The target is the gammaproteobacterial small ribosomal subunit protein bS16, with the sequence: MVKIRLARYGNKKRPFYKIVAADSRFSRDGRFIEQLGYFNPLSKDITTSLQININRIIYWKQNGAQISDRSNKLIKLFKKNKATL

The starting binder is a nanobody with the sequence: EVQLVESGGGLVQAGGSLRLFCAASGFTFSDSTMAWLRQAPGKRREWVADIYILGFALYADSVKDRFTISRDNAKNTVSLQMNSLKPEDTAIYFCAREKDVPGEVYDSDDAAYDYWGQGTQVTVSS

Backbone model:
Amino acid sequence: MVKIRLARYGNKKRPFYKIVAADSRFSRDGRFIEQLGYFNPLSKDITTSLQININRIIYWKQNGAQISDRSNKLIKLFKKNKATL
Amino acid sequence: EVQLVESGGGLVQAGGSLRLFCAASGFTFSDSTMAWLRQAPGKRREWVADIYILGFALYADSVKDRFTISRDNAKNTVSLQMNSLKPEDTAIYFCAREKDVPGEVYDSDDAAYDYWGQGTQVTVSS
């Protein structure tokens, strides 16, 4: 089963996250099918800290992918900020 | 040794407020993303909120605008201010530290955390 979820990158002082489509059976191996975006919690500007390819999110949802709660909140935040601009 | 100790739980009437505290020790607190999760009886542990190392906070839809997570790096503490409490907020609340394993893809939101405490019970009566 494919899920949209976070992958942790960087190091302790410089964390960042990728939003990925990944098979639930391979999650502990670090494997994923496709990177769908990123989240850098160290950036002051949300427009540079969070980028998501919404068309690929829609594709995976239409193909039955579930979205983790954390990923879903980041997607909603991205859409909100983009609509404001 | 990593320790997380939650406190501040109790019985509260619906519509009321409660403030939870988490004391952290045994690691460099300022380098870690911290979170609150909760587990209602018979249910899986549910993500509530994250607080990132520079203070950015992210909230589950079920608690947005009612709960506020904060951190004090000088005291090594995480807090959760809970307002407008509802009976469905009844759960054991856990303070948690996010894993720091580069490249790991989290299977579920609760799998993102490697340490949490014993928890503190919050009971909201109607």

Residues are numbered sequentially along each chain, not by an antibody scheme. Every structure and outcome here is computed, and none has been checked by experiment.

The site is rich in basic residues. The binder's CDR3 runs along the target strand from R5 to R8, pairing backbone with backbone. CDR2 covers target P15, Y17, F39, P41 and L42, while binder W47, L58 and D61 meet the target helix bearing R70, K73 and K76. Each trial makes one or two swaps in the template, meaning the best design so far.

Trial 1 makes V101W and P102N in CDR3, and predicted affinity is lower. The original valine and proline only graze target R8, with the proline also near G10. After the swaps the model cannot place the binder reliably, so there are no new contacts to read. Added bulk or the loss of proline's rigidity could disturb the loop, but neither swap is tested alone. Both are dropped.

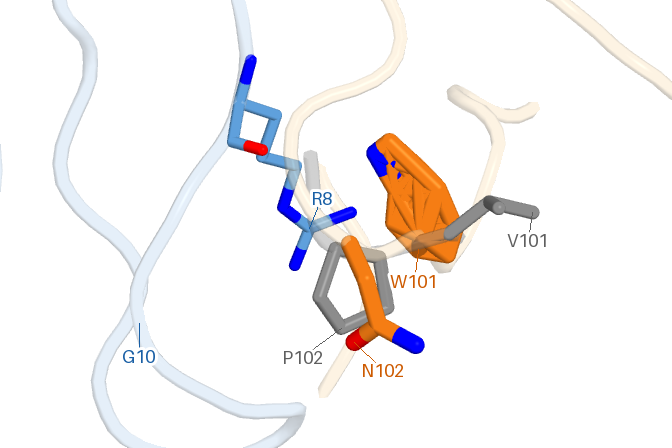
V101W and P102N near target R8 and G10, with old side chains gray, new ones orange and target residues blue. Each close-up shows one of several predicted models, with close polar atoms joined by dashes; the discussion ignores those that don't recur across predictions.

Trial 2 pairs D50E with L58Y in CDR2, and the design is less likely to bind, by the model. In the template, D50 forms a salt bridge with target R70, and L58 rests against target K73 and L74. The variant has no dependable pose. Both replacements are larger and might crowd the helix, though that is only an inference. The template stays.

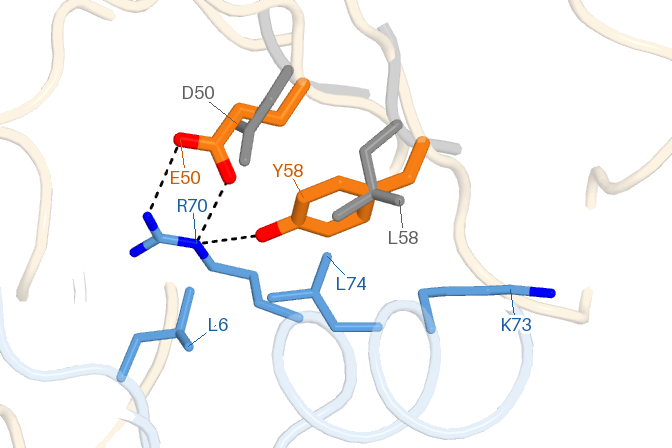
D50E and L58Y with target L6, R70, K73 and L74.

Trial 3 tries E104V in CDR3, and predicted affinity is about the same. The backbone hydrogen bond from this position to target R8 gives way to glancing contact. Binder D100 loses its salt bridge to R8, and binder Y106 its backbone pairing with target L6. New hydrogen bonds from the backbones of binder V105 and Y106 to target S27 and R5 may compensate. The template keeps its glutamate.

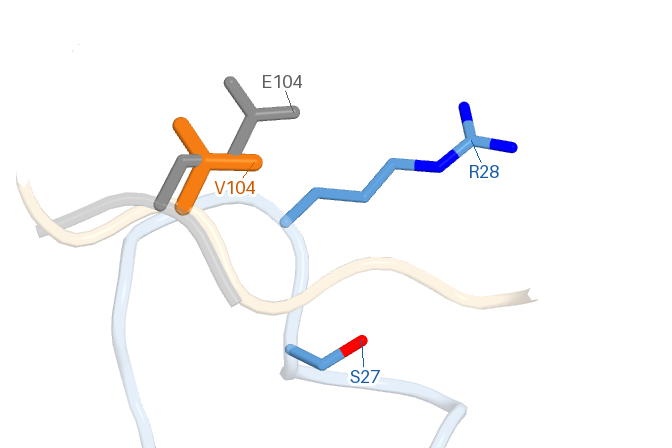
E104V with target S27 and R28.

Trial 4 combines L54N in CDR2 with D107E in CDR3, and the modelled interface improves. The asparagine lies against target L42, as the leucine did. The glutamate keeps the salt bridge to target R5 and, being a carbon longer, reaches target S27 with a hydrogen bond. Elsewhere, the backbone of binder Y59 bonds to target K73, while binder I53 leaves target P15. The credit cannot be divided, and both swaps enter the template.

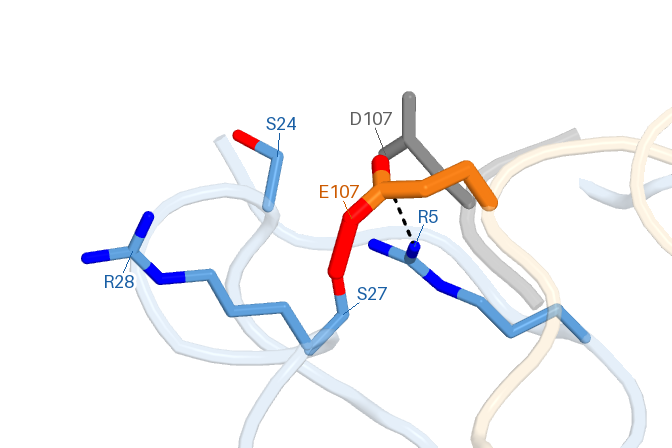
D107E with target R5, S24, S27 and R28.

Trial 5 makes T33V in CDR1 along with the reversal E107D, leaving predicted affinity essentially unchanged. Threonine and valine alike only skim target P15 and Y17. The aspartate gives up the bond to target S27 but forms salt bridges with K3 and R5. Either acid therefore seems workable at 107, unless the two swaps offset each other. Neither is kept.

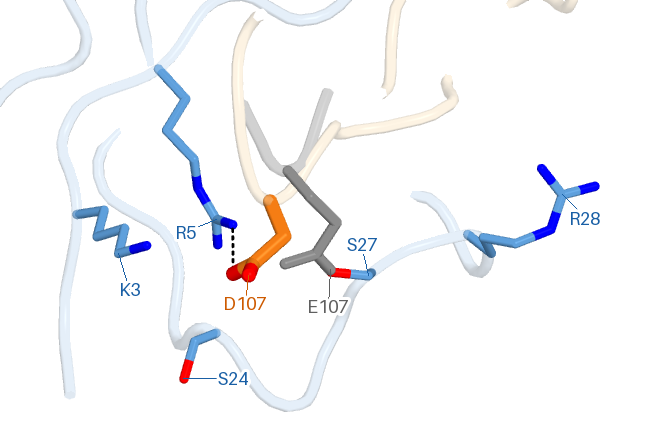
E107D with target K3, R5, S24, S27 and R28.

Trial 6 introduces F56N in CDR2 and P102I in CDR3, a pair predicted to stabilize the complex. Position 56 trades aromatic contact with target F39 for a hydrogen bond to the backbone of P41. The isoleucine settles against target Y9 and N11, whereas the proline had little contact at all. Binder N54 also gains a bond to the target L42 backbone, and binder D109 and Y113 engage target R70, although binder E98 and D100 lose salt bridges. Better backbone bonding, fuller packing or both may be responsible. Both swaps carry forward.

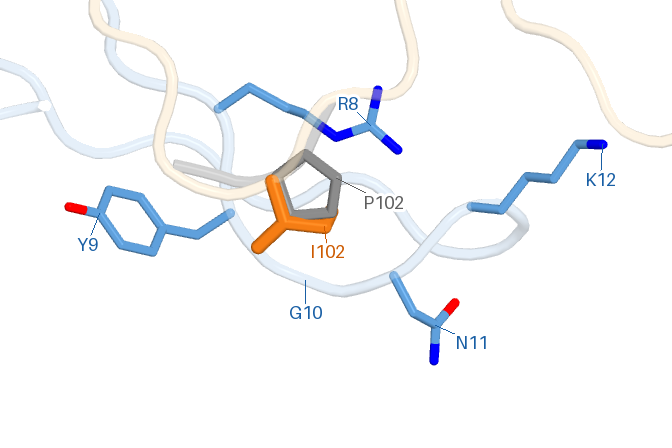
P102I with the target stretch from R8 to K12.

Trial 7 tests Y52F in CDR2, and the modelled interface is neither better nor worse. Without its hydroxyl, the ring touches target Y17 and F39 as well as P41. Binder E98 and D100 regain salt bridges to target R70 and R8, but binder D109 loses its salt bridge to R70 and Y113 its hydrogen bond. The exchange appears even, and tyrosine stays.

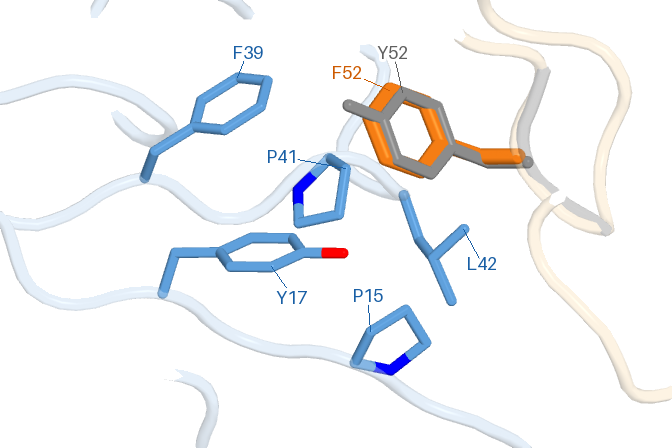
Y52F among target P15, Y17, F39, P41 and L42.

In trial 8, D31E in CDR1 makes no appreciable difference to predicted affinity. Both acids lie against target K13, and the longer one adds a salt bridge. An ion pair between flexible side chains may barely repay the cost of ordering them and displacing water. The swap is not kept.

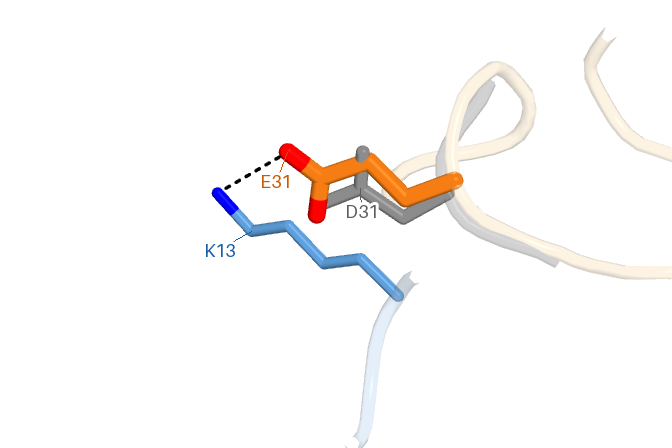
D31E beside target K13.

Trial 9 makes K99Y in CDR3, and the design is about as likely to bind, by the model. The lysine's backbone forms a hydrogen bond with target R8, whereas the tyrosine has no consistent target contact. That bond apparently contributes little, and the template is unchanged.

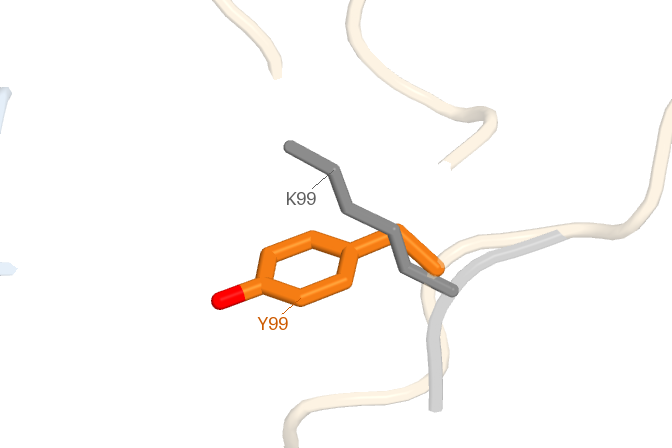
K99Y, with no target residue near enough to draw.

Trial 10 makes Y59D in CDR2, and predicted affinity is higher. The backbone hydrogen bond to target K73 persists, and the new carboxylate adds a salt bridge to the same lysine. Binder K64 also no longer sits close to K73. Gaining an attraction while easing a repulsion may be why this salt bridge helps where the one in trial 8 does not. D59 joins the template.

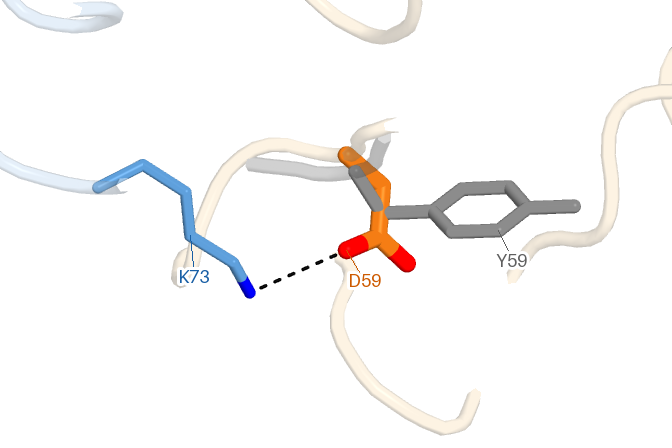
Y59D beside target K73.

Trial 11, D109Q in CDR3, is predicted to destabilize the complex. The aspartate forms hydrogen bonds with the backbone of target D69 and R70, plus a salt bridge with R70. The glutamine merely rests against D69. Removing the charge ends a repulsion with D69, but the short acid's fit at the start of this helix seems to be worth more. D109 stays.

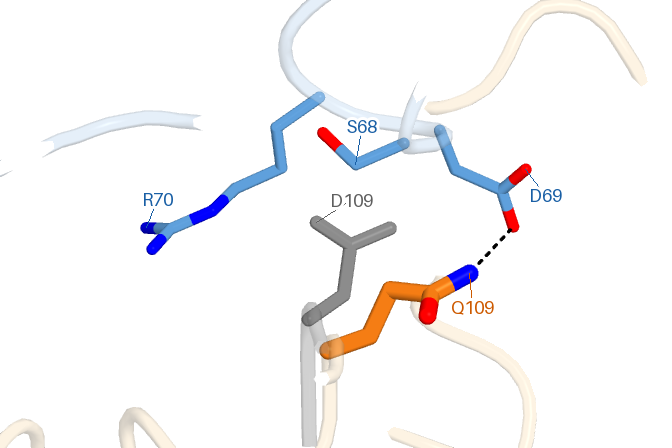
D109Q with target S68, D69 and R70.

Trial 12 tries V105I in CDR3, and predicted affinity holds level. The valine contacts target R5, A7 and G30. The isoleucine leaves A7 but extends to V20, A22, S27, R31 and F32. Touching more residues need not mean a better fit, and valine may already fill this spot adequately. It remains in the template.

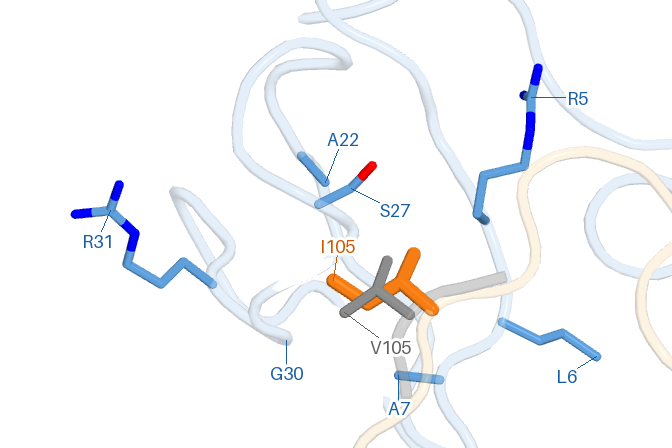
V105I with target R5, A7, A22, S27, G30 and R31.

Trial 13 puts E98W and S108W into CDR3, and the modelled interface deteriorates. The glutamate has a salt bridge to target R8 and a hydrogen bond to Y17, and its replacement loses both while leaning on Y17 and R70. Position 108 goes from brushing target K3 to lying against S68, and binder D109 loses its bond to the target D69 backbone. Bulk seems a poor substitute for these polar contacts, though either swap could be at fault. Both are discarded.

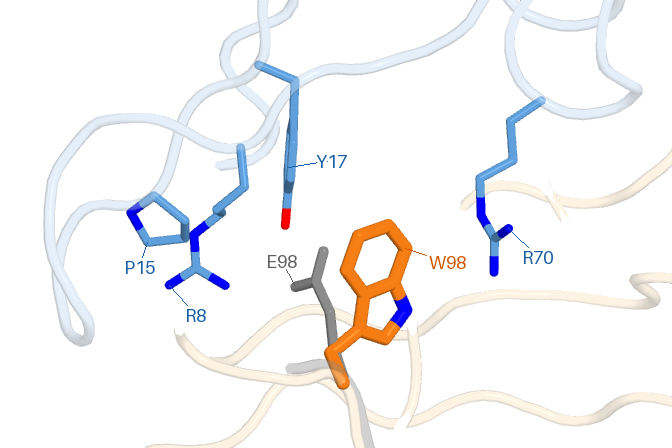
E98W among target R8, P15, Y17 and R70.

Trial 14 repeats V105I together with E107Q, with no clear shift in predicted affinity. The isoleucine again spreads over a wider patch. The glutamine replaces the salt bridge to target R5 with a hydrogen bond, and also bonds to target S27 and the S24 backbone. Since V105I alone is neutral, hydrogen bonding can probably stand in for charge at 107. The template stays as it is.

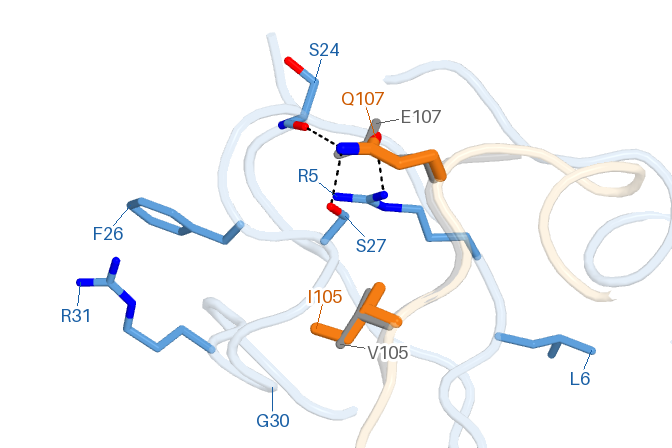
V105I and E107Q with target R5, S24, S27, G30 and R31.

With I53Q in CDR2, trial 15 gives a design that is more likely to bind, by the model. The isoleucine lies against target L42. The glutamine instead lies along target K13 and P15 and bonds to the backbone of K12, while binder N56 gains a hydrogen bond to target K44. An amide on a flexible stem plausibly suits this loop because it can both pack and bond to exposed backbone. Q53 is adopted.

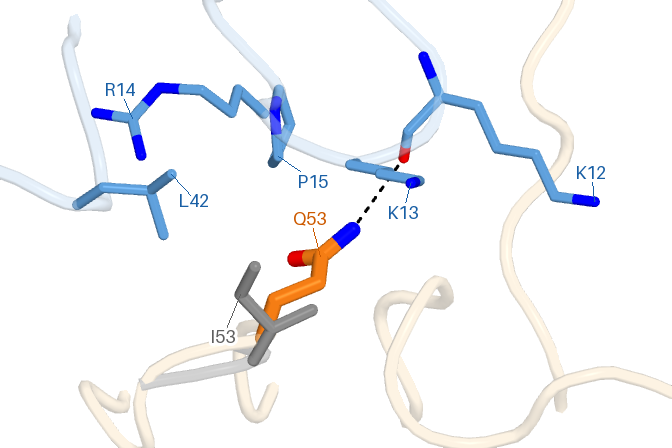
I53Q with target K12, K13, R14, P15 and L42.

Trial 16 restores two starting residues through Q53I and I102P, and predicted affinity is lower. Position 53 loses its bond to the target K12 backbone and its contact with P15, while position 102 withdraws from target Y9 and N11. Binder D100 recovers its salt bridge to target R8, evidently without making up the difference. The result agrees with trial 15 but does not isolate position 102. Q53 and I102 stay.

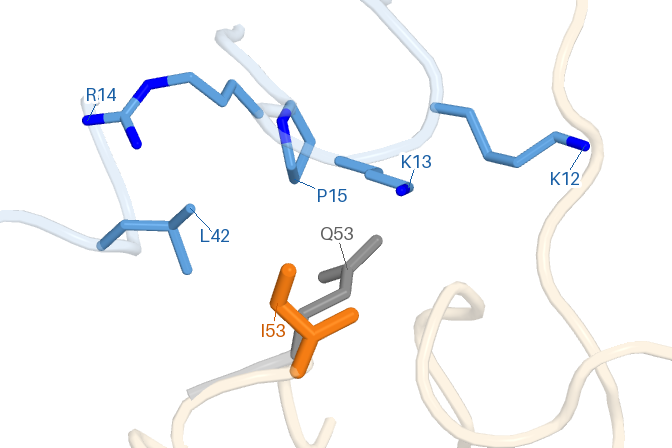
Q53I with target K12, K13, R14, P15 and L42.

Trial 17 returns to E104V, and this time the modelled interface improves. As in trial 3, the position loses its backbone bond to target R8, and the valine only brushes the strand. Farther away, binder E98 gains a salt bridge to target R70, Y113 settles against that arginine, and binder D31 meets target K12. Binder D50, N56 and K99 lose polar contacts. These shifts do not clearly explain the gain, but the two trials show that a swap's effect can depend on its template. V104 is kept.

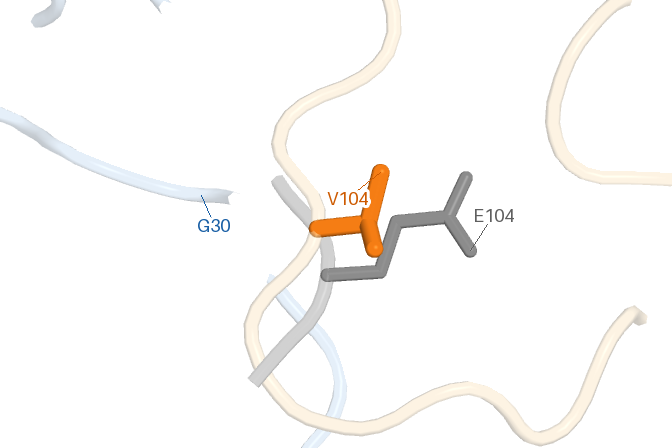
E104V with target G30.

Trial 18 makes D50Y in CDR2 and is predicted to destabilize the complex severely. In this template the aspartate hardly reaches target R70, whereas the tyrosine presses against it and forms a hydrogen bond. However, binder E107 loses a salt bridge to target K3, and binder D109 a hydrogen bond to target S68. The ring may crowd R70 and displace CDR3, which would also fit trial 2, where position 50 likewise grows. D50 stays.

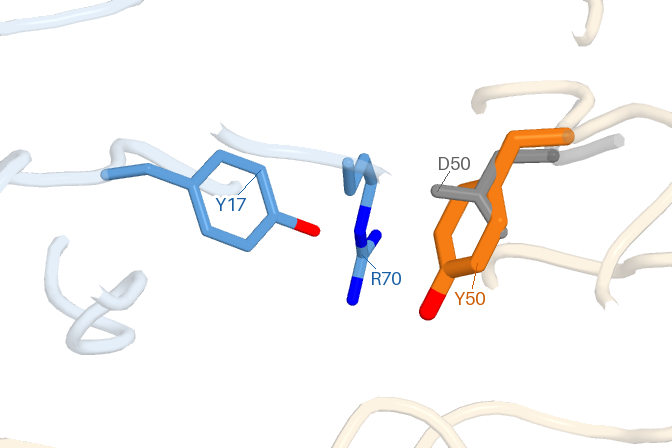
D50Y with target Y17 and R70.

The best design overall comes from trial 17 and carries I53Q, L54N, F56N, Y59D, P102I, E104V and D107E. Its predicted affinity is far higher than that of the start, and its interface is modelled with confidence.

Its sequence is: EVQLVESGGGLVQAGGSLRLFCAASGFTFSDSTMAWLRQAPGKRREWVADIYQNGNALDADSVKDRFTISRDNAKNTVSLQMNSLKPEDTAIYFCAREKDVIGVVYESDDAAYDYWGQGTQVTVSS

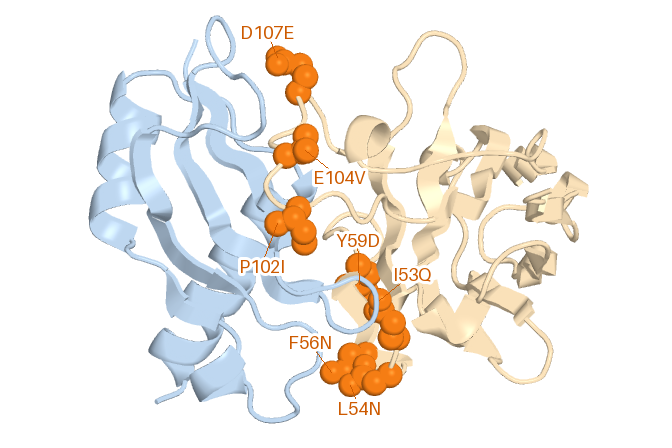
The final complex, with the target pale blue, the binder pale orange and side chains that differ from the start as orange spheres.

Against this target, the predictions favor well-placed acids: binder D109 at target R70, E98 between target R8 and R70, and D59 and D61 facing target K73 and K76. In CDR2 they favor amides that bond to the target's loop backbones, most clearly Q53, with N54 and N56 supported only as parts of paired swaps. Binder W47, Y52, L58, I102 and V105 supply nonpolar contact, and G103 pairs with the target strand. Valine at 104 helps only in the later template. There is latitude for tyrosine or phenylalanine at 52, valine or isoleucine at 105, and an acid or glutamine at 107.

The predictions disfavor replacing the acid at binder position 109 with glutamine, enlarging position 50, and the tested CDR3 pairs that introduce tryptophan. Around target R70 in particular, they favor keeping the existing acids over adding bulk, even when a larger side chain makes new contacts.